# A nanobody interface with a putative pterin-4-alpha-carbinolamine dehydratase

The target is a putative pterin-4-alpha-carbinolamine dehydratase. The site comprises one face of a helix, neighbouring strands and loops, and the N-terminus. All structures and binding effects described here are computed, and none has been measured.

Target sequence: MSLADNKCIPCRGGVPPLTESQAMNLLGQLDSSWELTNSATHLQRSYLFKNFVHAMDFANKLADVAEEEGHHPELHIGWGKCTVDLWTHKINGLTESDFFLAAKSDRVLEIVRSATEGIQP

Starting nanobody (VHH): QVQLQESGGGLVQAGGSLRLSCAASGYTDLIYRRAWYRQAPGKEREFVAAILKYGITDYADSVKGRFTISRDNAKNTVYLQMNSLKPEDTAVYYCAAFVLRDGRYKIYWGQGTQVTVSS

Structure prediction before any mutation:
């Protein structure tokens, strides 16, 4: 069962963050472009695109997924780039839902790239 | 940058043993953690075992008691001793090195070695 197949569970507070070891174990199940940042309290990937419009398309599709799951990233969008930053705000750390959304974000990338195959960069 | 090279995979009958090796080179002083992952056909990569810089080990429940991770610091090499192998252990085994730099944890991967356990 893929990480992306799991439903994000809303955090109500009081749930402890993943330990550093638990987060590292899960990091190894994601695409190698994902990193733990902020002393292993954040999960981050930068996605690259040919232009701003493609970066925005990715971001909008990811937003639809985040709304459906009830779990939301912070996004930094520039020309040809979208950086996805994930953590669980209520606990200032990582939960399994952050890793589930990261994997779903990678599936969104596959959708966007399939739609643009055959177009010269 | 860290380069990893696995060896020791192969074909073995159920109940048998194999020992995998992973040699690290490059900027190895920054390696915080060494680990093994595996990916079976049609499945996603899963955690198997880890050894931290100071020797603490961790194992997936499915391999506890059968697999042992160990390290030779002089050779910059980690090992995975796999005993009592089962057909469900069939997978490509990847070694991983977790590097901490500037507050960021990044994983470097080897190319993988095939382990096939026949029944």
């Amino acid at each position: 069962m893929s990480l992306a197949d799991n439903k994000c569970i809303p955090c109500r507070g009081g749930v402890p963050p993943l330990t550093e070891s638990q987060a590292m174990n899960l990091l190894g199940q994601l695409d190698s472009s994902w990193e733990l940042t902020n002393s292993a309290t954040h999960l981050q990937r930068s996605y690259l695109f040919k232009n701003f419009v493609h970066a925005m398309d990715f971001a909008n599709k990811l937003a639809d997924v985040a709304e459906e799951e009830g779990h939301h990233p912070e996004l930094h969008i520039g020309w040809g780039k979208c950086t996805v930053d994930l953590w669980t705000h209520k606990i200032n750390g990582l939960t399994e839902s952050d890793f589930f959304l990261a994997a779903k974000s990678d599936r969104v990338l596959e959708i966007v790239r399939s739609a643009t195959e055959g177009i010269q960069p | 940058q860290v380069q990893l090279q696995e060896s020791g995979g192969g074909l073995v009958q159920a109940g048998g043993s194999l020992r995998l090796s992973c040699a690290a080179s490059g900027y190895t002083d920054l390696i915080y953690r060494r680990a093994w992952y595996r990916q079976a056909p049609g499945k996603e990569r899963e955690f198997v075992a880890a050894i931290l810089k100071y020797g603490i080990t961790d194992y997936a429940d499915s391999v506890k008691g059968r697999f042992t991770i160990s390290r030779d610091n002089a050779k910059n090499t980690v090992y995975l001793q796999m005993n009592s192998l089962k057909p469900e252990d069939t997978a490509v085994y990847y070694c991983a090195a977790f590097v901490l730099r500037d507050g960021r944890y990044k994983i470097y991967w080897g190319q993988g070695t095939q382990v096939t356990v026949s029944s």

Numbering is sequential along each chain and follows no antibody scheme. In the starting model, the binder's CDRs and framework surround target helix residues E20 to Q29, while CDR3 also reaches target strand residues E35 to T37. Each variant is compared with its parent sequence, the best design up to that point.

## CDR contacts with the target helix and strand

The first variant combines Y32F, F98A and Y105K. All three original rings rest against target M24, and both tyrosines hydrogen-bond to target E20. Binder Y105 also contacts target L36 and A40 and pairs with the L36 backbone. Scoring this variant suggests far poorer predicted binding. The nanobody shifts to another pose, where F32 only grazes target E68 and neither A98 nor K105 keeps a steady contact. Loss of the aromatic cover over the helix is a likely cause, although no single substitution can be blamed.

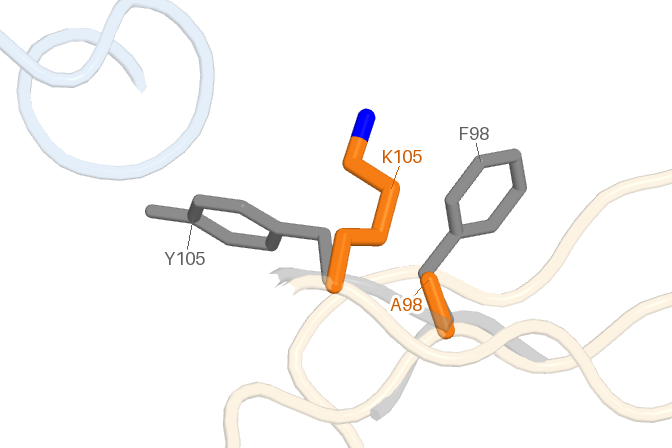
Y105K and F98A, with the old binder laid onto the new pose, old side chains in gray and new ones in orange; target residues, blue in other close-ups, are too distant to be drawn. Throughout, dashed lines are the polar contacts of just the one model drawn; the text follows the consensus of the predictions, so the two can differ.

I107A shortens a CDR3 side chain that lies against target L27. Here the substitution is predicted to raise binding, and it is carried forward. A107 only brushes target S32, but binder F98 now reaches target L27, binder Y32 settles against target E20, and binder K106 hydrogen-bonds to the target S32 backbone. Binder F47 loses its backbone bond to target Q29. Removing bulk may let the neighbouring residues seat better.

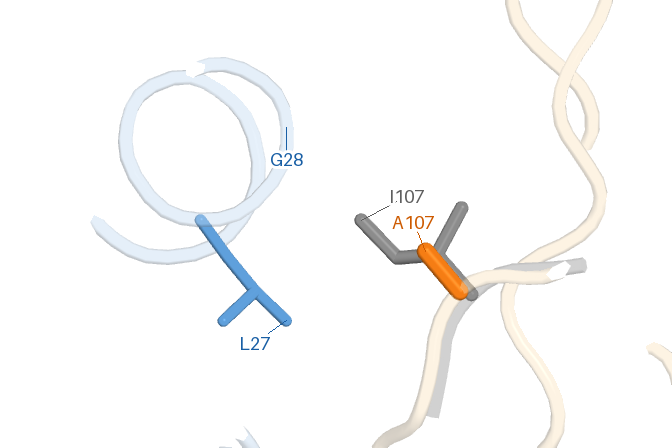
I107A beside target L27 and G28.

The next variant carries R33E, L52N and A107I. Binder R33 lies along target M24 and hydrogen-bonds to target N25, L52 has no steady partner, and A107 skims target S32. Taken together, these substitutions may well leave predicted binding far weaker than in the parent sequence. No reliable pose emerges. Both the charge reversal beside the helix and the return of isoleucine could contribute.

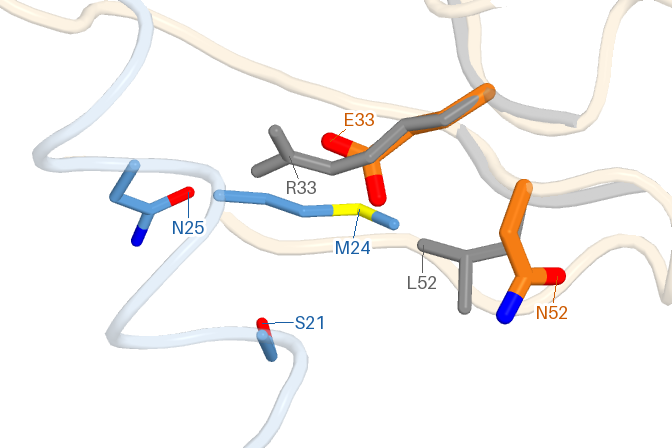
R33E and L52N laid onto the parent's pose, with target S21, M24 and N25.

Y32T, G103A and Y105H replace the two tyrosines that contact target E20 and M24, along with a glycine lightly touching target L36 to S39. Scoring the combination suggests poorer predicted binding. T32 has no lasting contact, and A103 stays as peripheral as the glycine. H105 retains the contacts with target E20, M24 and L36 but loses target A40. The smaller side chains at binder positions 32 and 105 probably bury less nonpolar surface, which new framework contacts with target Q29 do not appear to offset.

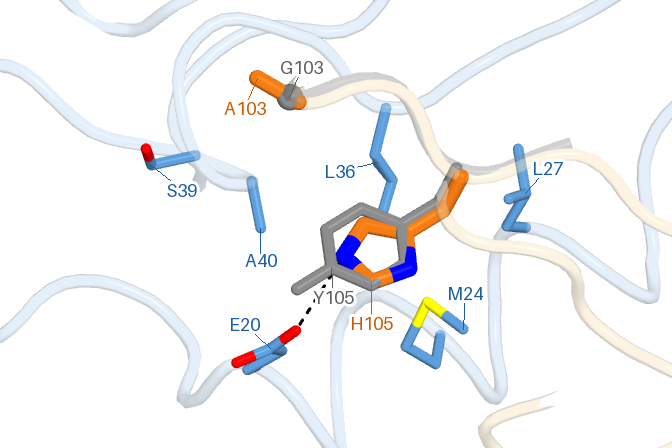
Y105H and G103A with target E20, M24, L27, L36, S39 and A40.

Y32F, D58G and R104F each remove a polar group. Binder Y32 hydrogen-bonds to target E20 and binder D58 to target N25, while R104 forms a salt bridge with target E35 and contacts target T37 and Q44. Here the substitutions sharply lower predicted binding. The nanobody cannot be placed with confidence, plausibly because it loses anchors on helix and strand at once.

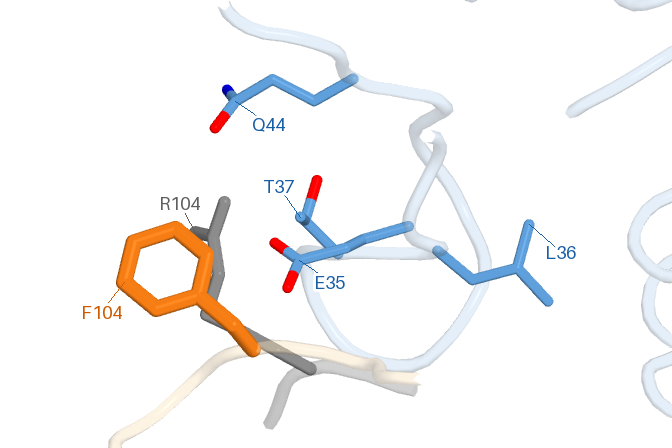
R104F laid onto the parent's pose, with target E35, L36, T37 and Q44.

D29S, L52N and A107V alter two binder residues without steady contacts and the alanine that skims target S32. Taken as a whole, this variant may well bind more tightly than the parent sequence in the model, and all three substitutions are carried forward. V107 rests against target L27, and binder D58 gains a hydrogen bond to target S21. S29 and N52 still have no steady partners, so any effect of theirs is probably indirect. This comparison cannot apportion the gain.

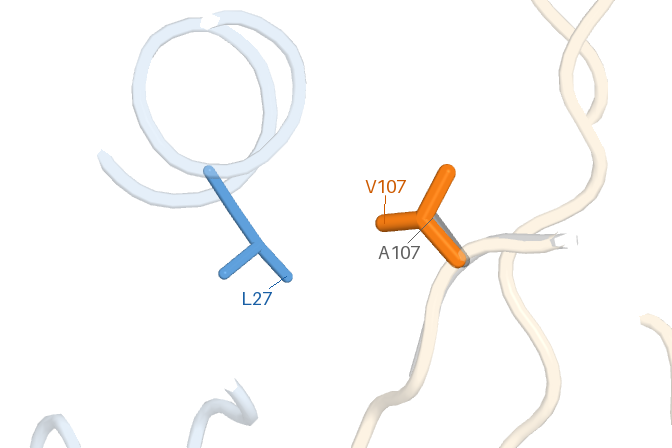
A107V beside target L27.

K106R exchanges one positive side chain for another where the lysine bonds to the target S32 backbone and lies against target E35. Scoring K106R suggests essentially unchanged predicted binding, so the parent sequence keeps lysine. R106 stays against target E35 but lacks the backbone bond. Similar reach and the same charge may be enough to preserve the fit.

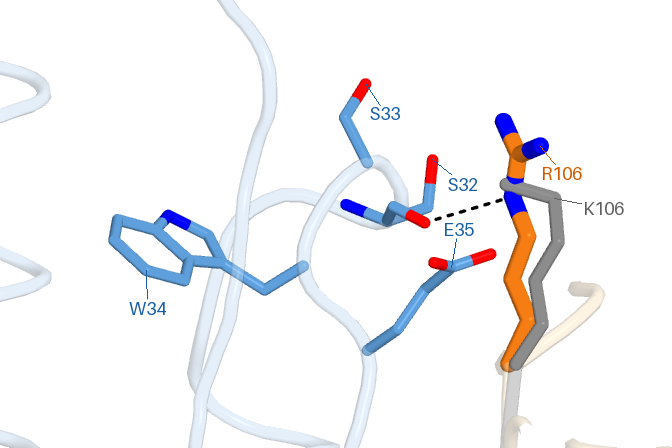
K106R with target S32, S33, W34 and E35.

## The helix face around target M24, N25 and L27

R33S, F98L and Y105A shrink three binder side chains that surround target M24 and also reach target N25, L27 and E20, respectively. Here the substitutions greatly lower predicted binding. The model finds no dependable pose. Stripping so much surface from around one methionine probably undermines the centre of the interface.

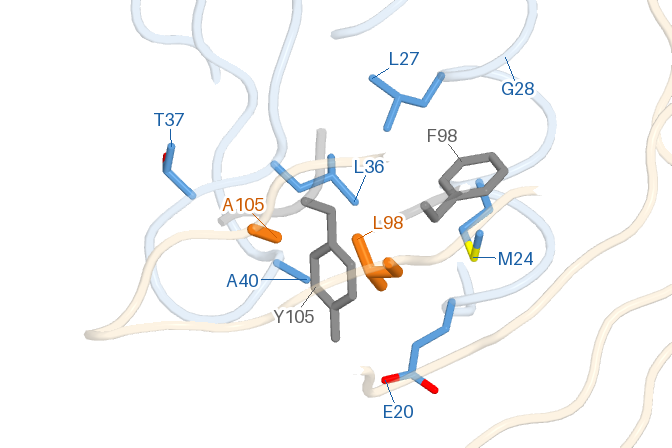
Y105A and F98L with target E20, M24, L27, G28, L36, T37 and A40.

R33L and D102G replace the arginine that contacts target M24 and N25 and a CDR3 aspartate with no steady partner. As a pair, they are expected to give much weaker binding than the parent sequence. L33 still touches target M24 but cannot hydrogen-bond to target N25. Binder Y32 also loses target E20, and binder Y37 loses its bond to the target M24 backbone. Nonpolar contact alone seems insufficient at position 33, although a more flexible CDR3 could also matter.

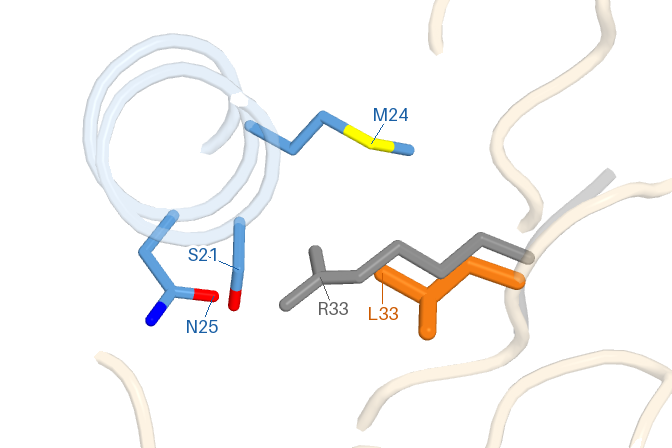
R33L with target S21, M24 and N25.

R33A and K53I truncate the same arginine over target M24 and N25 and replace a CDR2 lysine that lacks a lasting contact. Scoring the pair suggests poorer predicted binding. A33 only grazes target M24, and I53 gains no partner. Loss of the arginine's packing and hydrogen bond is the simpler explanation, but the two substitutions are not separated.

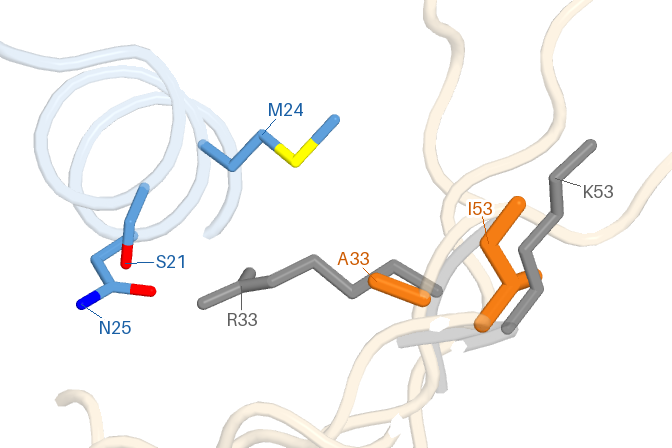
R33A and K53I with target S21, M24 and N25.

V107A trims the valine that rests against target L27. Here the substitution keeps predicted binding about steady, and valine stays in the parent sequence. A107 brushes target S32, while binder F98 gains contact with target G28. Direct contact between position 107 and target L27 therefore appears dispensable, and the earlier gain may owe more to D29S or L52N, in a way the contacts do not explain.

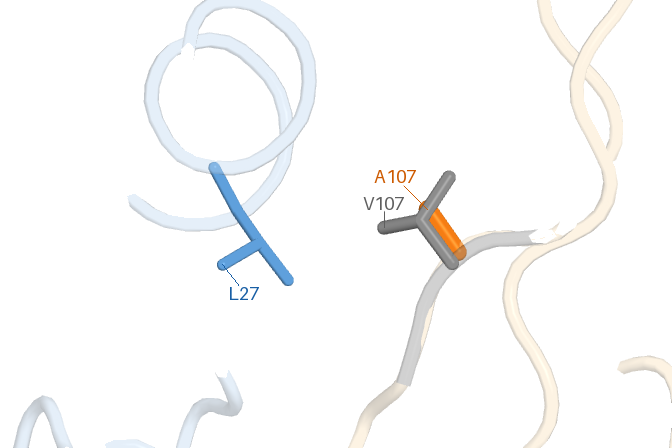
V107A beside target L27.

R33Y, D58S and R104K change three charged binder residues. R33 contacts target M24 and N25, D58 bonds to target S21 and N25, and R104 engages target E35, T37 and Q44. Taken together, the substitutions may well make modelled binding far weaker than in the parent sequence. The pose is too uncertain to assign contacts. All three replacements can form hydrogen bonds, so length, charge or geometry probably matters beyond polarity.

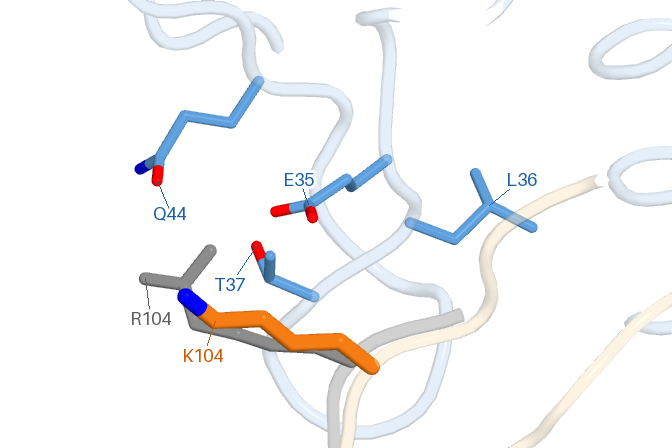
R104K with target E35, L36, T37 and Q44.

D58Q lengthens and neutralizes the CDR2 side chain that bridges target S21 and N25. Scoring D58Q suggests poorer predicted binding. Q58 keeps the bond to target S21 and loses the one to target N25. The short carboxylate seems better placed to accept a hydrogen bond from that asparagine.

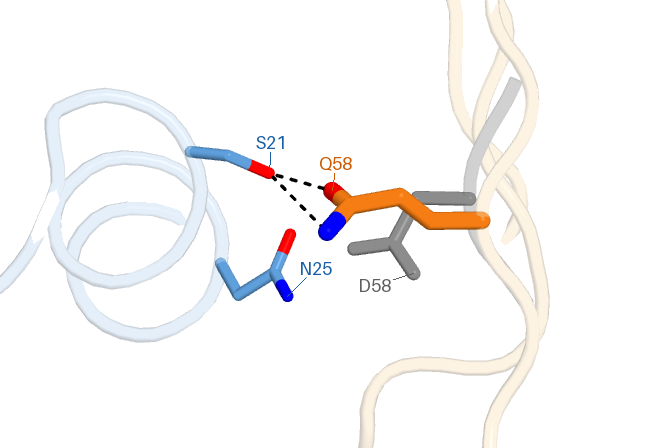
D58Q with target S21 and N25.

## The strand edge at target E35 and the CDR1 side of the helix

The next variant combines R33A, Y105L and K106D. Binder R33 contacts target M24 and N25, Y105 spans target E20, M24 and L36, and K106 meets target S32 and E35. Here the substitutions lower predicted binding by a wide margin. No trustworthy pose results. Besides the loss of two hydrogen-bonding side chains at the helix, an aspartate near target E35 could introduce repulsion.

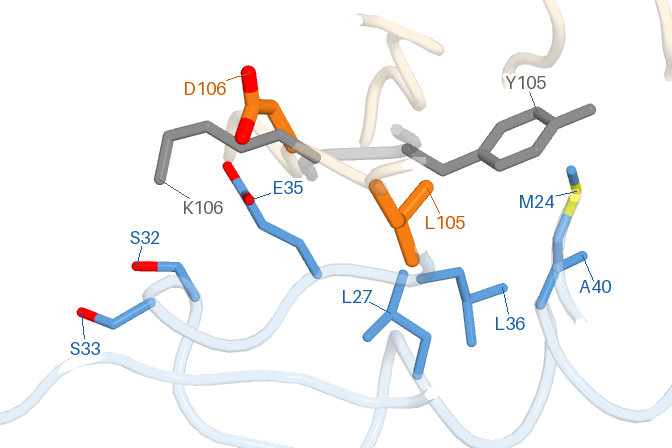
Y105L and K106D laid onto the parent's pose, with target M24, L27, S32, S33, E35, L36 and A40.

K106Y puts an aromatic ring in place of the lysine that contacts target E35 and the target S32 backbone. Taken alone, K106Y is predicted to leave binding far weaker than in the parent sequence. This one substitution is enough to make the pose uncertain. A rigid, neutral ring presumably suits this acidic edge less well than a flexible cation.

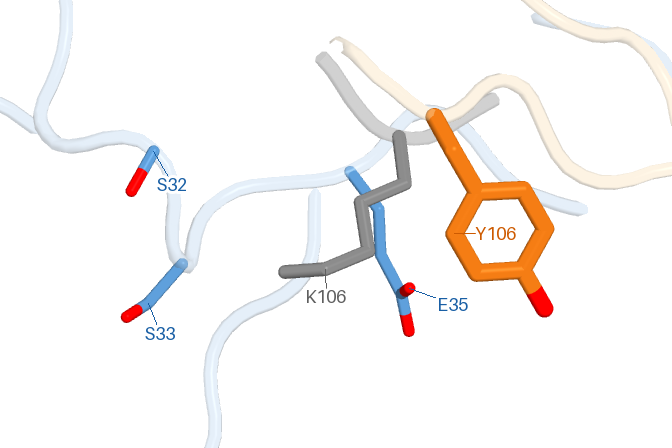
K106Y with target S32, S33 and E35.

Y32I and K106R replace the tyrosine against target E20 and M24 and the lysine against target S32 and E35. Scoring the pair suggests better predicted binding, and both are carried forward. I32 touches only target M24, and R106 now forms a salt bridge with target E35. Binder Y105 adds packing against target E20, while binder D58 loses its bond to target S21. Because K106R alone is neutral, the gain probably comes from Y32I or from the two together. Isoleucine may offer the methionine a well-fitting nonpolar surface.

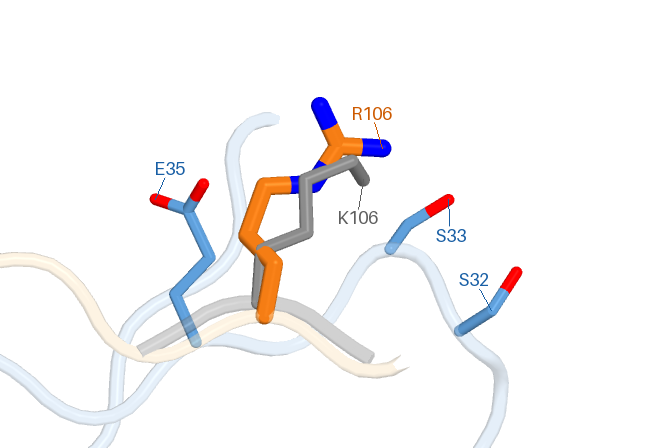
K106R with target S32, S33 and E35.

L30S, I32Y and R33A all fall in CDR1. Binder L30 has no steady contact, I32 rests on target M24, and R33 lies along that methionine while bonding to target S21 and N25. Here the substitutions lower predicted binding. Y32 regains its bond to target E20, but A33 scarcely reaches target M24 and S30 finds no partner. As in the other variants lacking R33, the arginine's lost contacts are a likely contributor.

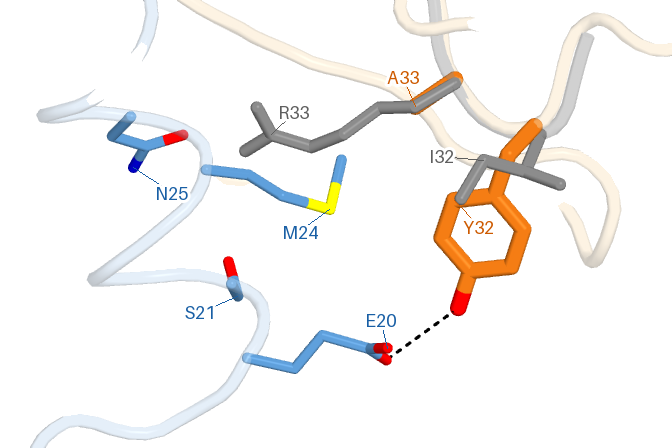
I32Y and R33A with target E20, S21, M24 and N25.

R106T places a short, neutral side chain where arginine forms a salt bridge with target E35. On its own, this substitution may well weaken modelled binding relative to the parent sequence. T106 still touches target E35, but the salt bridge is gone, which suggests that positive charge matters here in addition to contact.

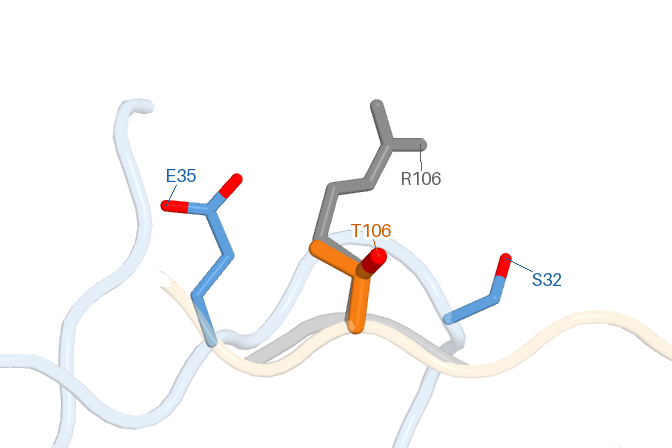
R106T with target S32 and E35.

## The interface as a whole

The best design carries D29S, Y32I, L52N, K106R and I107V relative to the start. Its interface is modelled with confidence, and its predicted binding is far better than that of the starting nanobody.

Final sequence: QVQLQESGGGLVQAGGSLRLSCAASGYTSLIIRRAWYRQAPGKEREFVAAINKYGITDYADSVKGRFTISRDNAKNTVYLQMNSLKPEDTAVYYCAAFVLRDGRYRVYWGQGTQVTVSS

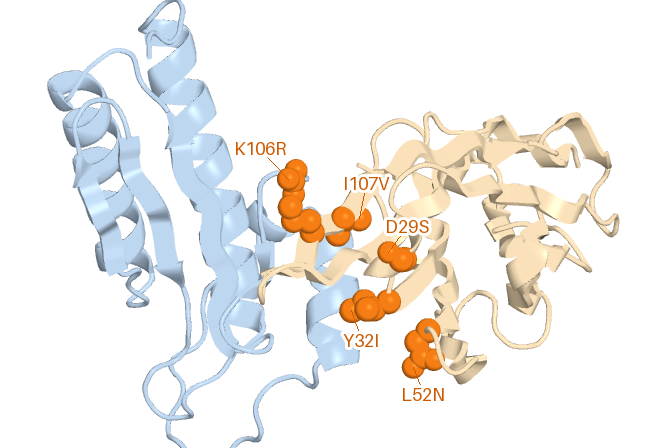
The final complex, with the target in pale blue, the binder in pale orange and the side chains that differ from the start as orange spheres.

The predictions favor a binder that surrounds target M24 with nonpolar surface and hydrogen-bonds to its polar neighbours. Binder I32, F98, Y105 and the aliphatic stem of R33 provide the cover. R33 and the short, acidic D58 bond to target N25, and Y105 links target E20 to the target L36 backbone. The case for R33, F98, R104 and Y105 rests on contacts and combined substitutions, since none is changed alone. Binder framework residues Y37, E44, R45, F47 and W109 contact the helix and N-terminus, but their preferences are untested.

Beside target E35, the predictions favor long, positive side chains: arginine at binder position 104 and arginine or lysine at 106. At position 107, alanine or valine appears preferable to isoleucine. They disfavor tyrosine or threonine at 106, glutamine at 58, and combinations that remove R33 or shrink several side chains around target M24 at once.